Q: The target is the assimilatory nitrite reductase [NAD(P)H] small subunit from Pseudomonadota.

Target sequence: MNAPFKSLVDVGHVTDVPARGARVVKLAETEIGVFRTMDDRIFAIDNRCPHRGGPLSEGIVHGHFVTCPLHNWVISLETGLAQGADEGCVRTVPVTVDEAGRLLLDLSALLARRAA

Starting minibinder sequence: GFSKKDVKRLVEKSMAALDVDDPEFKRLLDILLKNFDISDPQFQRYMRTLQRQYNAPADSEKKRRRKRRRLRRMLRAFKAYVRDIVEELQ

A: All structures and effects described here come from computation, not from laboratory measurement.

Q: What does p.Asp6Glu + p.Gln53Phe do to the binder?

A: Predicted binding is essentially unchanged, so the starting design remains the parent. In helix 3, Gln53 hydrogen-bonds to the target's Asn72 and Pro69 backbone, whereas phenylalanine rests against both residues and target Leu70. Packing may compensate for the lost bonds. Position 6, in helix 1, makes no lasting contact either way.

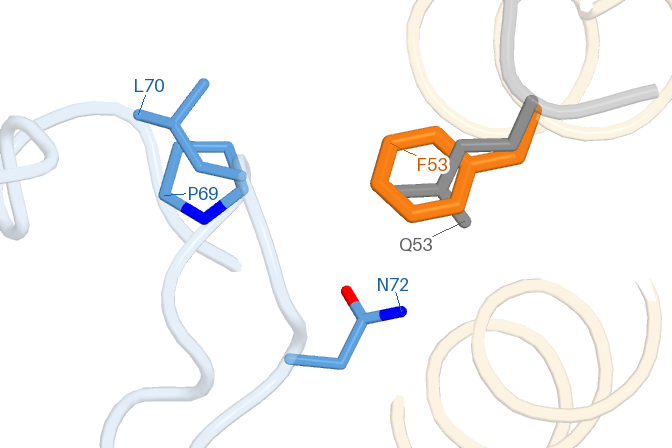
Binder p.Gln53Phe is shown with the old side chain gray, the new one orange, and target Pro69, Leu70 and Asn72 blue. Only one of the repeated predictions is pictured each time, with dashes for its possible hydrogen bonds; the text goes by what most predictions agree on, which may be fewer bonds.

Q: What about p.Phe36Tyr?

A: Predicted affinity holds about level, and the parent stays. This loop phenylalanine has no steady contact with the target, and tyrosine only grazes target Arg20.

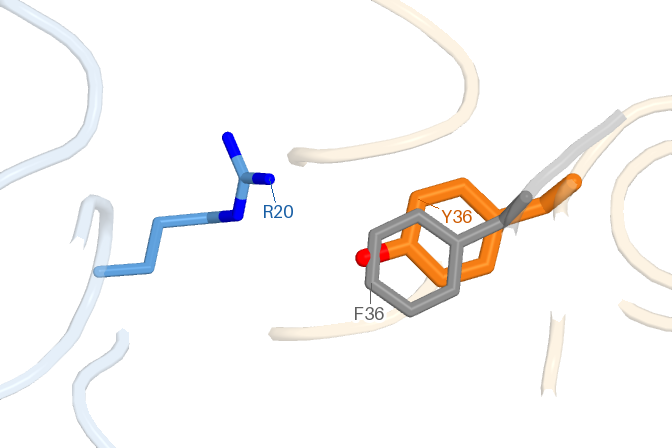
Binder p.Phe36Tyr is shown with target Arg20.

Q: How does p.Arg45Trp + p.Arg73Thr fare?

A: The pair is predicted to impair binding and is dropped. In the parent, Arg45 in helix 3 lies against target Glu58, while Arg73 in helix 4 touches target Asn72 and forms a salt bridge with Asp86. The design cannot be placed reliably on the target, so its contacts are unknown, and neither substitution can be singled out.

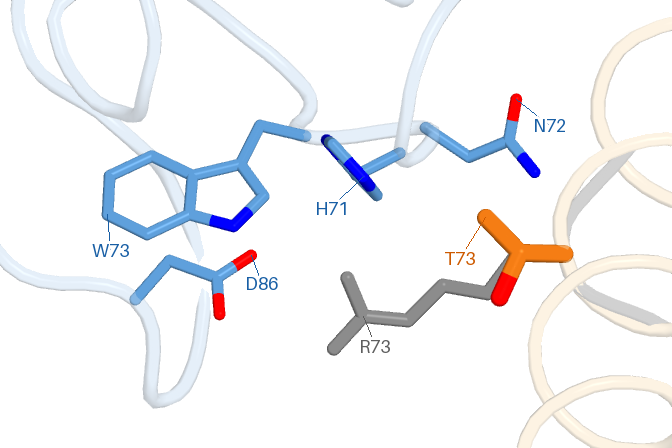
Binder p.Arg73Thr is overlaid on the parent's pose, near target Asn72 and Asp86.

Q: And p.Arg70Asn?

A: Predicted binding is much stronger, and this design becomes the parent. Position 70, in helix 4, keeps its backbone hydrogen bond to target Asn72 but stops touching target His71. A shorter, neutral side chain may be easier to accommodate here, though the contacts alone do not explain the gain.

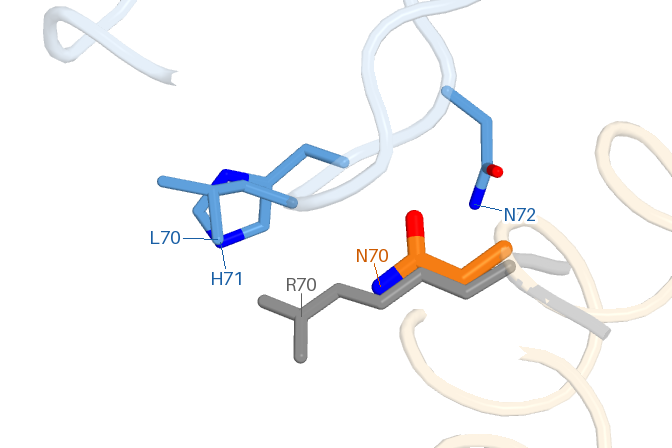
Binder p.Arg70Asn appears with target Leu70, His71 and Asn72.

Q: What happens with p.Glu88Arg?

A: Predicted affinity falls, so Glu88 stays. This helix 4 position still touches target Met38 but loses its salt bridge to target Arg20. A positive charge probably suits that arginine's surroundings poorly, and a new contact between binder Ile85 and Met38 does not make up the difference.

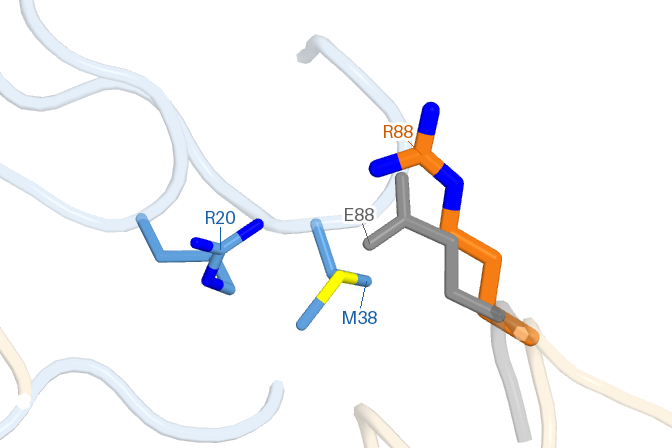
Binder p.Glu88Arg is drawn with target Arg20 and Met38.

Q: What about p.Lys63Glu + p.Met74Tyr?

A: This design is predicted to bind more weakly and is set aside. Both positions are in helix 4, but 63 has no steady target contact. Tyr74 keeps methionine's contact with target Ile60 and also reaches target Asn72, whose backbone gains a hydrogen bond from binder Arg73. These added contacts leave the decline unexplained.

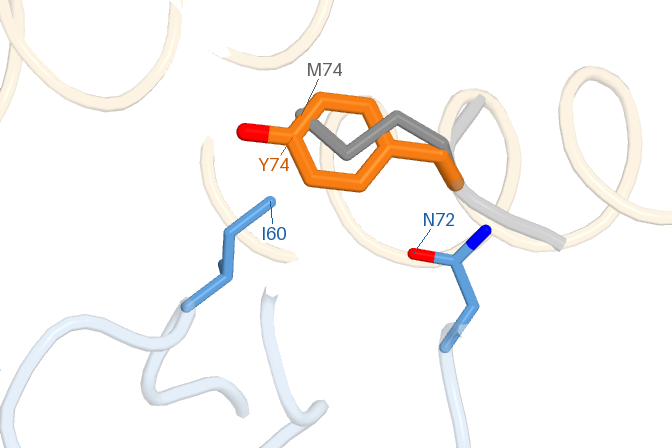
Binder p.Met74Tyr is shown beside target Ile60 and Asn72.

Q: How does p.Thr49Ile + p.Glu88Gln compare?

A: Predicted binding is much weaker, and the parent stays. Ile49, in helix 3, meets target Pro69 as threonine does, while Gln88 keeps target Met38 but loses the Arg20 salt bridge. Binder Arg45 gains a hydrogen bond to the target's Gly59 backbone, but those from binder Arg52 to Pro69 and from binder Gln53 and Asn70 to Asn72 disappear. Either substitution could be responsible.

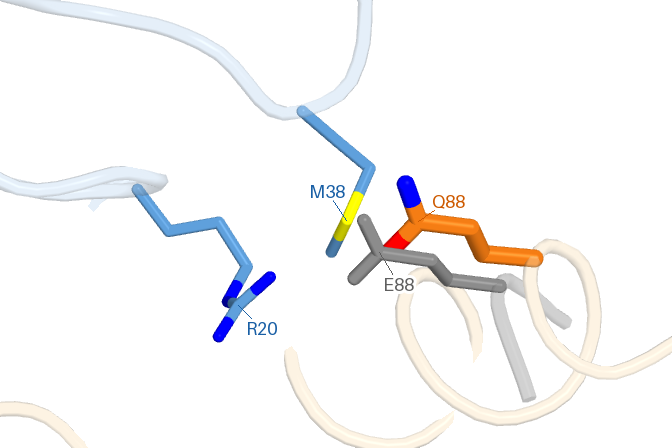
Binder p.Glu88Gln appears with target Arg20 and Met38.

Q: And p.Arg45Pro + p.Ala77Arg?

A: Predicted affinity falls sharply, so neither is kept. The parent's Arg45 hydrogen-bonds to the target's Glu58 backbone, and Ala77 in helix 4 nestles against target Ile60 and Thr67. No dependable model of the new complex emerges. Proline may distort helix 3, arginine may crowd the space alanine occupies, or both.

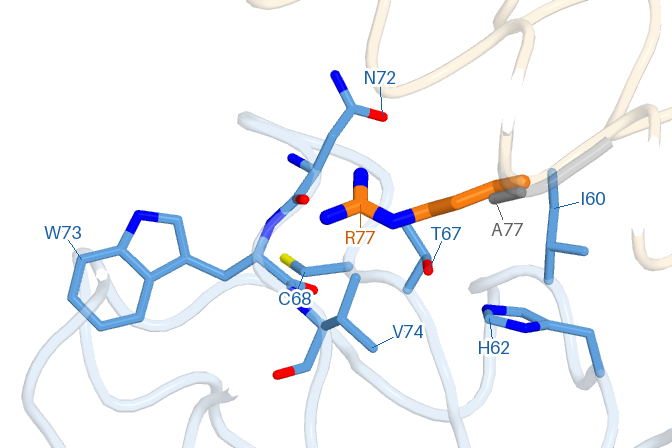
Binder p.Ala77Arg is overlaid on the parent's pose, near target Ile60, His62 and Thr67.

Q: What does p.Asp84Gln do?

A: It is predicted to impair binding, so Asp84 remains. Both residues, in helix 4, touch target Met38 and hydrogen-bond to the Gly63 backbone. The contacts do not distinguish them, although aspartate's shorter reach or negative charge may matter.

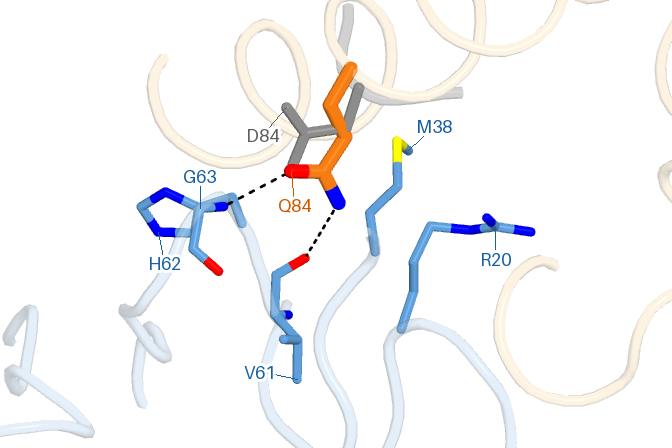
Binder p.Asp84Gln is drawn with target Arg20, Met38 and Gly63.

Q: What about p.Met74His + p.Ala80Thr?

A: The design is predicted to bind far more weakly and is dropped. His74 still meets target Ile60, and Thr80, also in helix 4, still meets target His62. However, the hydrogen bonds from binder Asn70 to Asn72 and binder Asp84 to Gly63 are lost, suggesting that one or both substitutions alter how the helix sits.

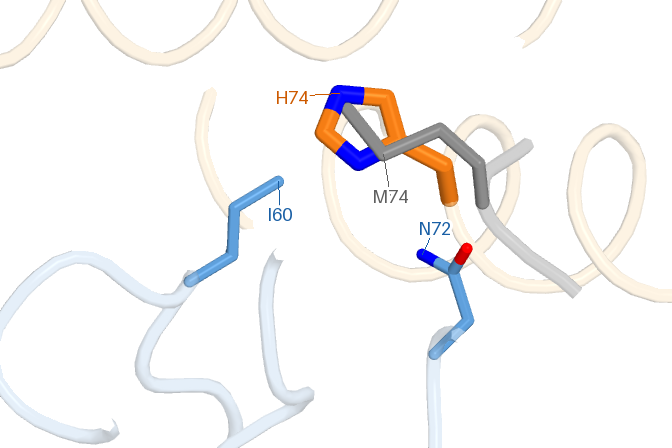
Binder p.Met74His is shown with target Ile60 and Asn72.

Q: How does p.Tyr46Asn + p.Glu88Trp fare?

A: Predicted affinity rises greatly, making this the parent. In helix 3, Asn46 keeps tyrosine's contact with target Ile60 but gives up the packing and backbone hydrogen bond at target Gly59. Trp88 lies against target Met38 without the Arg20 salt bridge, and binder Gln42 loses its hydrogen bond to the Arg20 backbone. These losses do not explain the gain, and this comparison cannot separate the substitutions.

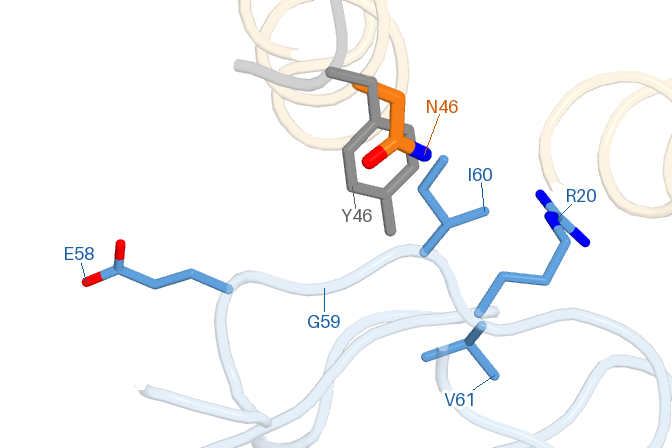
Binder p.Tyr46Asn appears with target Arg20, Gly59 and Ile60.

Q: And p.Gln42Leu?

A: Predicted binding is about the same, so Gln42 stays. At this helix 3 position, glutamine touches target Pro18 and Gly21, while leucine touches only Pro18. Binder Met74 also picks up target Asn72.

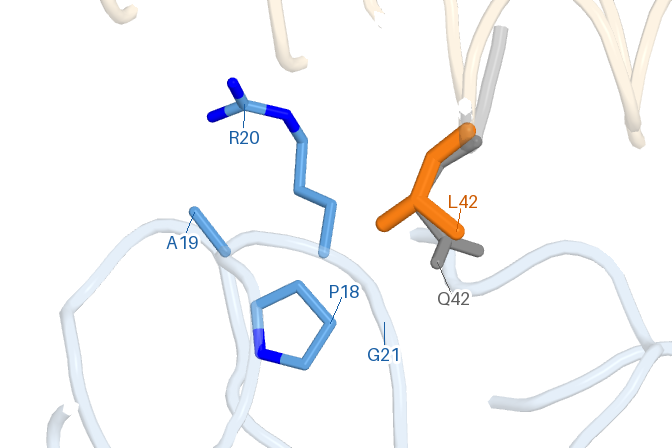
Binder p.Gln42Leu is drawn with target Pro18 through Gly21.

Q: What happens with p.Arg73Trp + p.Tyr81Arg?

A: Together they are predicted to impair binding severely, and neither is kept. Binder Trp73 retains target Asn72 but loses the Asp86 salt bridge, and binder Gln53 loses its bond to Asn72. In helix 4, Arg81 preserves tyrosine's contacts with target Arg20 and Ile60 and adds hydrogen bonds to the Arg20 and Val61 backbones. It also brings positive charge close to Arg20, so repulsion may contribute.

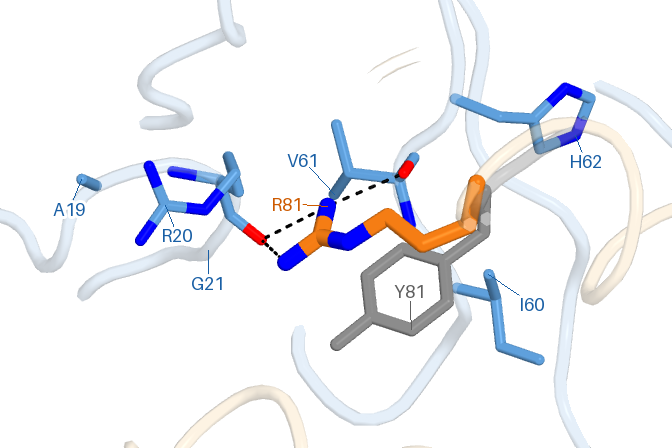
Binder p.Tyr81Arg is shown with target Arg20, Ile60 and Val61.

Q: What about p.Arg73Met + p.Met74Glu?

A: Predicted affinity falls steeply, and the parent stays. Met73 keeps target Asn72, while the salt bridge to target Asp86 passes to binder Arg69. Glu74 trades contact with target Ile60 for a hydrogen bond to Asn72. Binder Ala77 gains Ile60, but binder Gln42, Thr49 and Asn70 lose their links to Pro18, Pro69 and Asn72, respectively. A charge beside hydrophobic Ile60 may be costly, though its effect is not isolated.

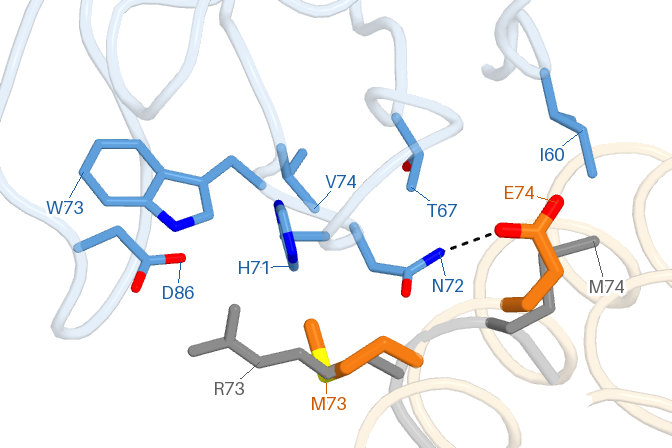
Binder p.Arg73Met + p.Met74Glu appears with target Ile60, Asn72 and Asp86.

Q: How does p.Arg73Glu + p.Trp88Tyr compare?

A: Predicted binding hardly changes, so the parent is retained. Positions 73 and 88 still touch target Asn72 and Met38, respectively, and binder Met74 adds Asn72. The salt bridge to target Asp86 is gone, which suggests it is dispensable unless Tyr88 compensates.

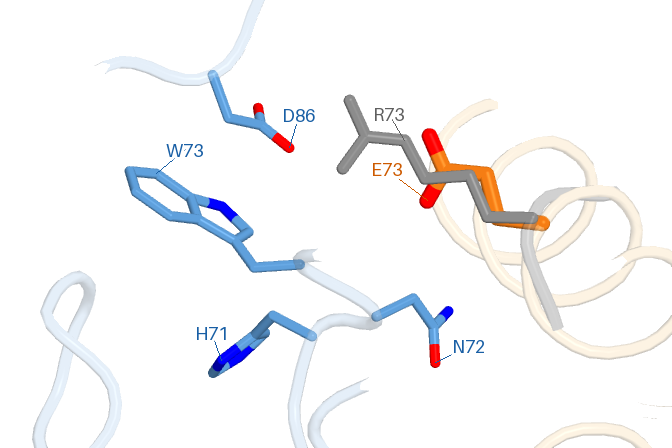
Binder p.Arg73Glu is drawn with target Asn72 and Asp86.

Q: And p.Asn46His + p.Trp88Glu?

A: This design is predicted to bind more tightly and becomes the parent. His46 keeps the contact with target Ile60, and Glu88 exchanges target Met38 for the Arg20 salt bridge. Binder Gln42 gains a hydrogen bond to the target's Ala19 backbone, and binder Ala77 gains contact with Ile60. The restored charge pair plausibly helps, but either substitution may contribute.

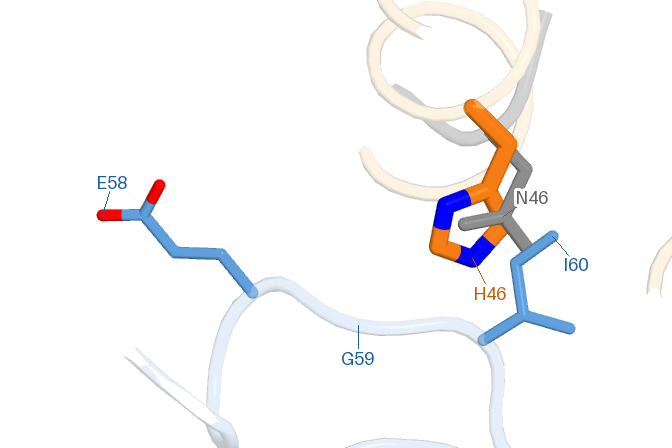
Binder p.Asn46His is shown with target Glu58, Gly59 and Ile60.

Q: What does p.His46Arg + p.Asp84Ala do?

A: Predicted binding is far weaker, so both are dropped. The parent's His46 touches target Ile60, and its Asp84 engages target Met38 and the Gly63 backbone. The design's placement is too uncertain to assign contacts. Alanine cannot make a side-chain hydrogen bond and arginine may fit poorly, but their shares are unknown.

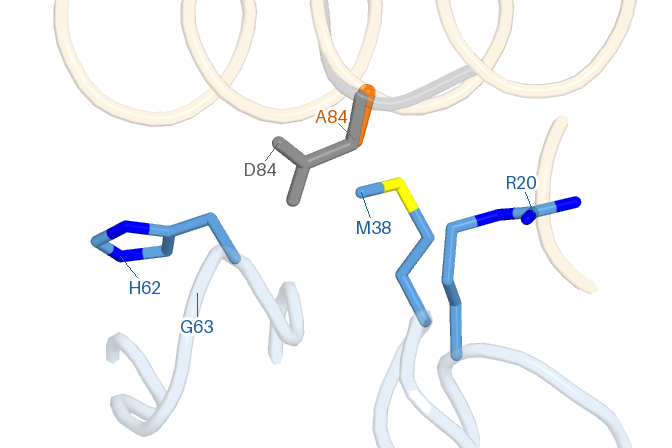
Binder p.Asp84Ala is overlaid on the parent's pose, near target Met38 and Gly63.

Q: Which design is best overall?

A: The one carrying p.Tyr46His + p.Arg70Asn relative to the start, with much stronger predicted binding. Asn70 is favored as a single substitution. His46 is supported too, as the only difference from the lower-ranked p.Arg70Asn design.

Its sequence: GFSKKDVKRLVEKSMAALDVDDPEFKRLLDILLKNFDISDPQFQRHMRTLQRQYNAPADSEKKRRRKRRNLRRMLRAFKAYVRDIVEELQ

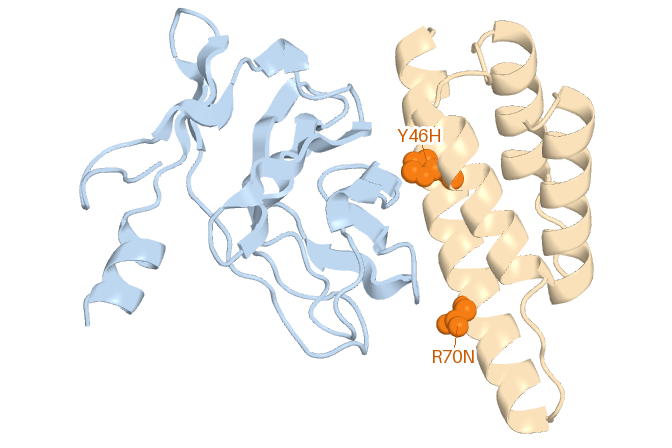
The whole complex shows the target pale blue and the binder pale orange, with the side chains from p.Tyr46His + p.Arg70Asn as orange spheres.

Q: What does this target want from a binder?

A: The predictions favor helices 3 and 4 covering target Ile60 with largely nonpolar or aromatic side chains: binder His46, Met74, Ala77, Phe78 and Tyr81. Around them, binder Gln42, Arg45, Arg52, Gln53 and Asp84 hydrogen-bond to the target's backbone, although 42 and 53 also accept the hydrophobic replacements tried. Histidine is preferred to tyrosine at 46, aspartate to glutamine at 84, and asparagine to arginine at 70, whose backbone bond to target Asn72 is missing in several designs with much weaker predicted binding. Position 88 suits glutamate facing target Arg20, or an aromatic residue against target Met38 when the binder also has Asn46.

The predictions disfavor arginine at 88. With less certainty, because the substitutions come in pairs, they also argue against arginine at 46, 77 or 81, proline or tryptophan at 45, and more polar replacements for Met74. Extra contacts alone are no reliable sign of higher predicted affinity.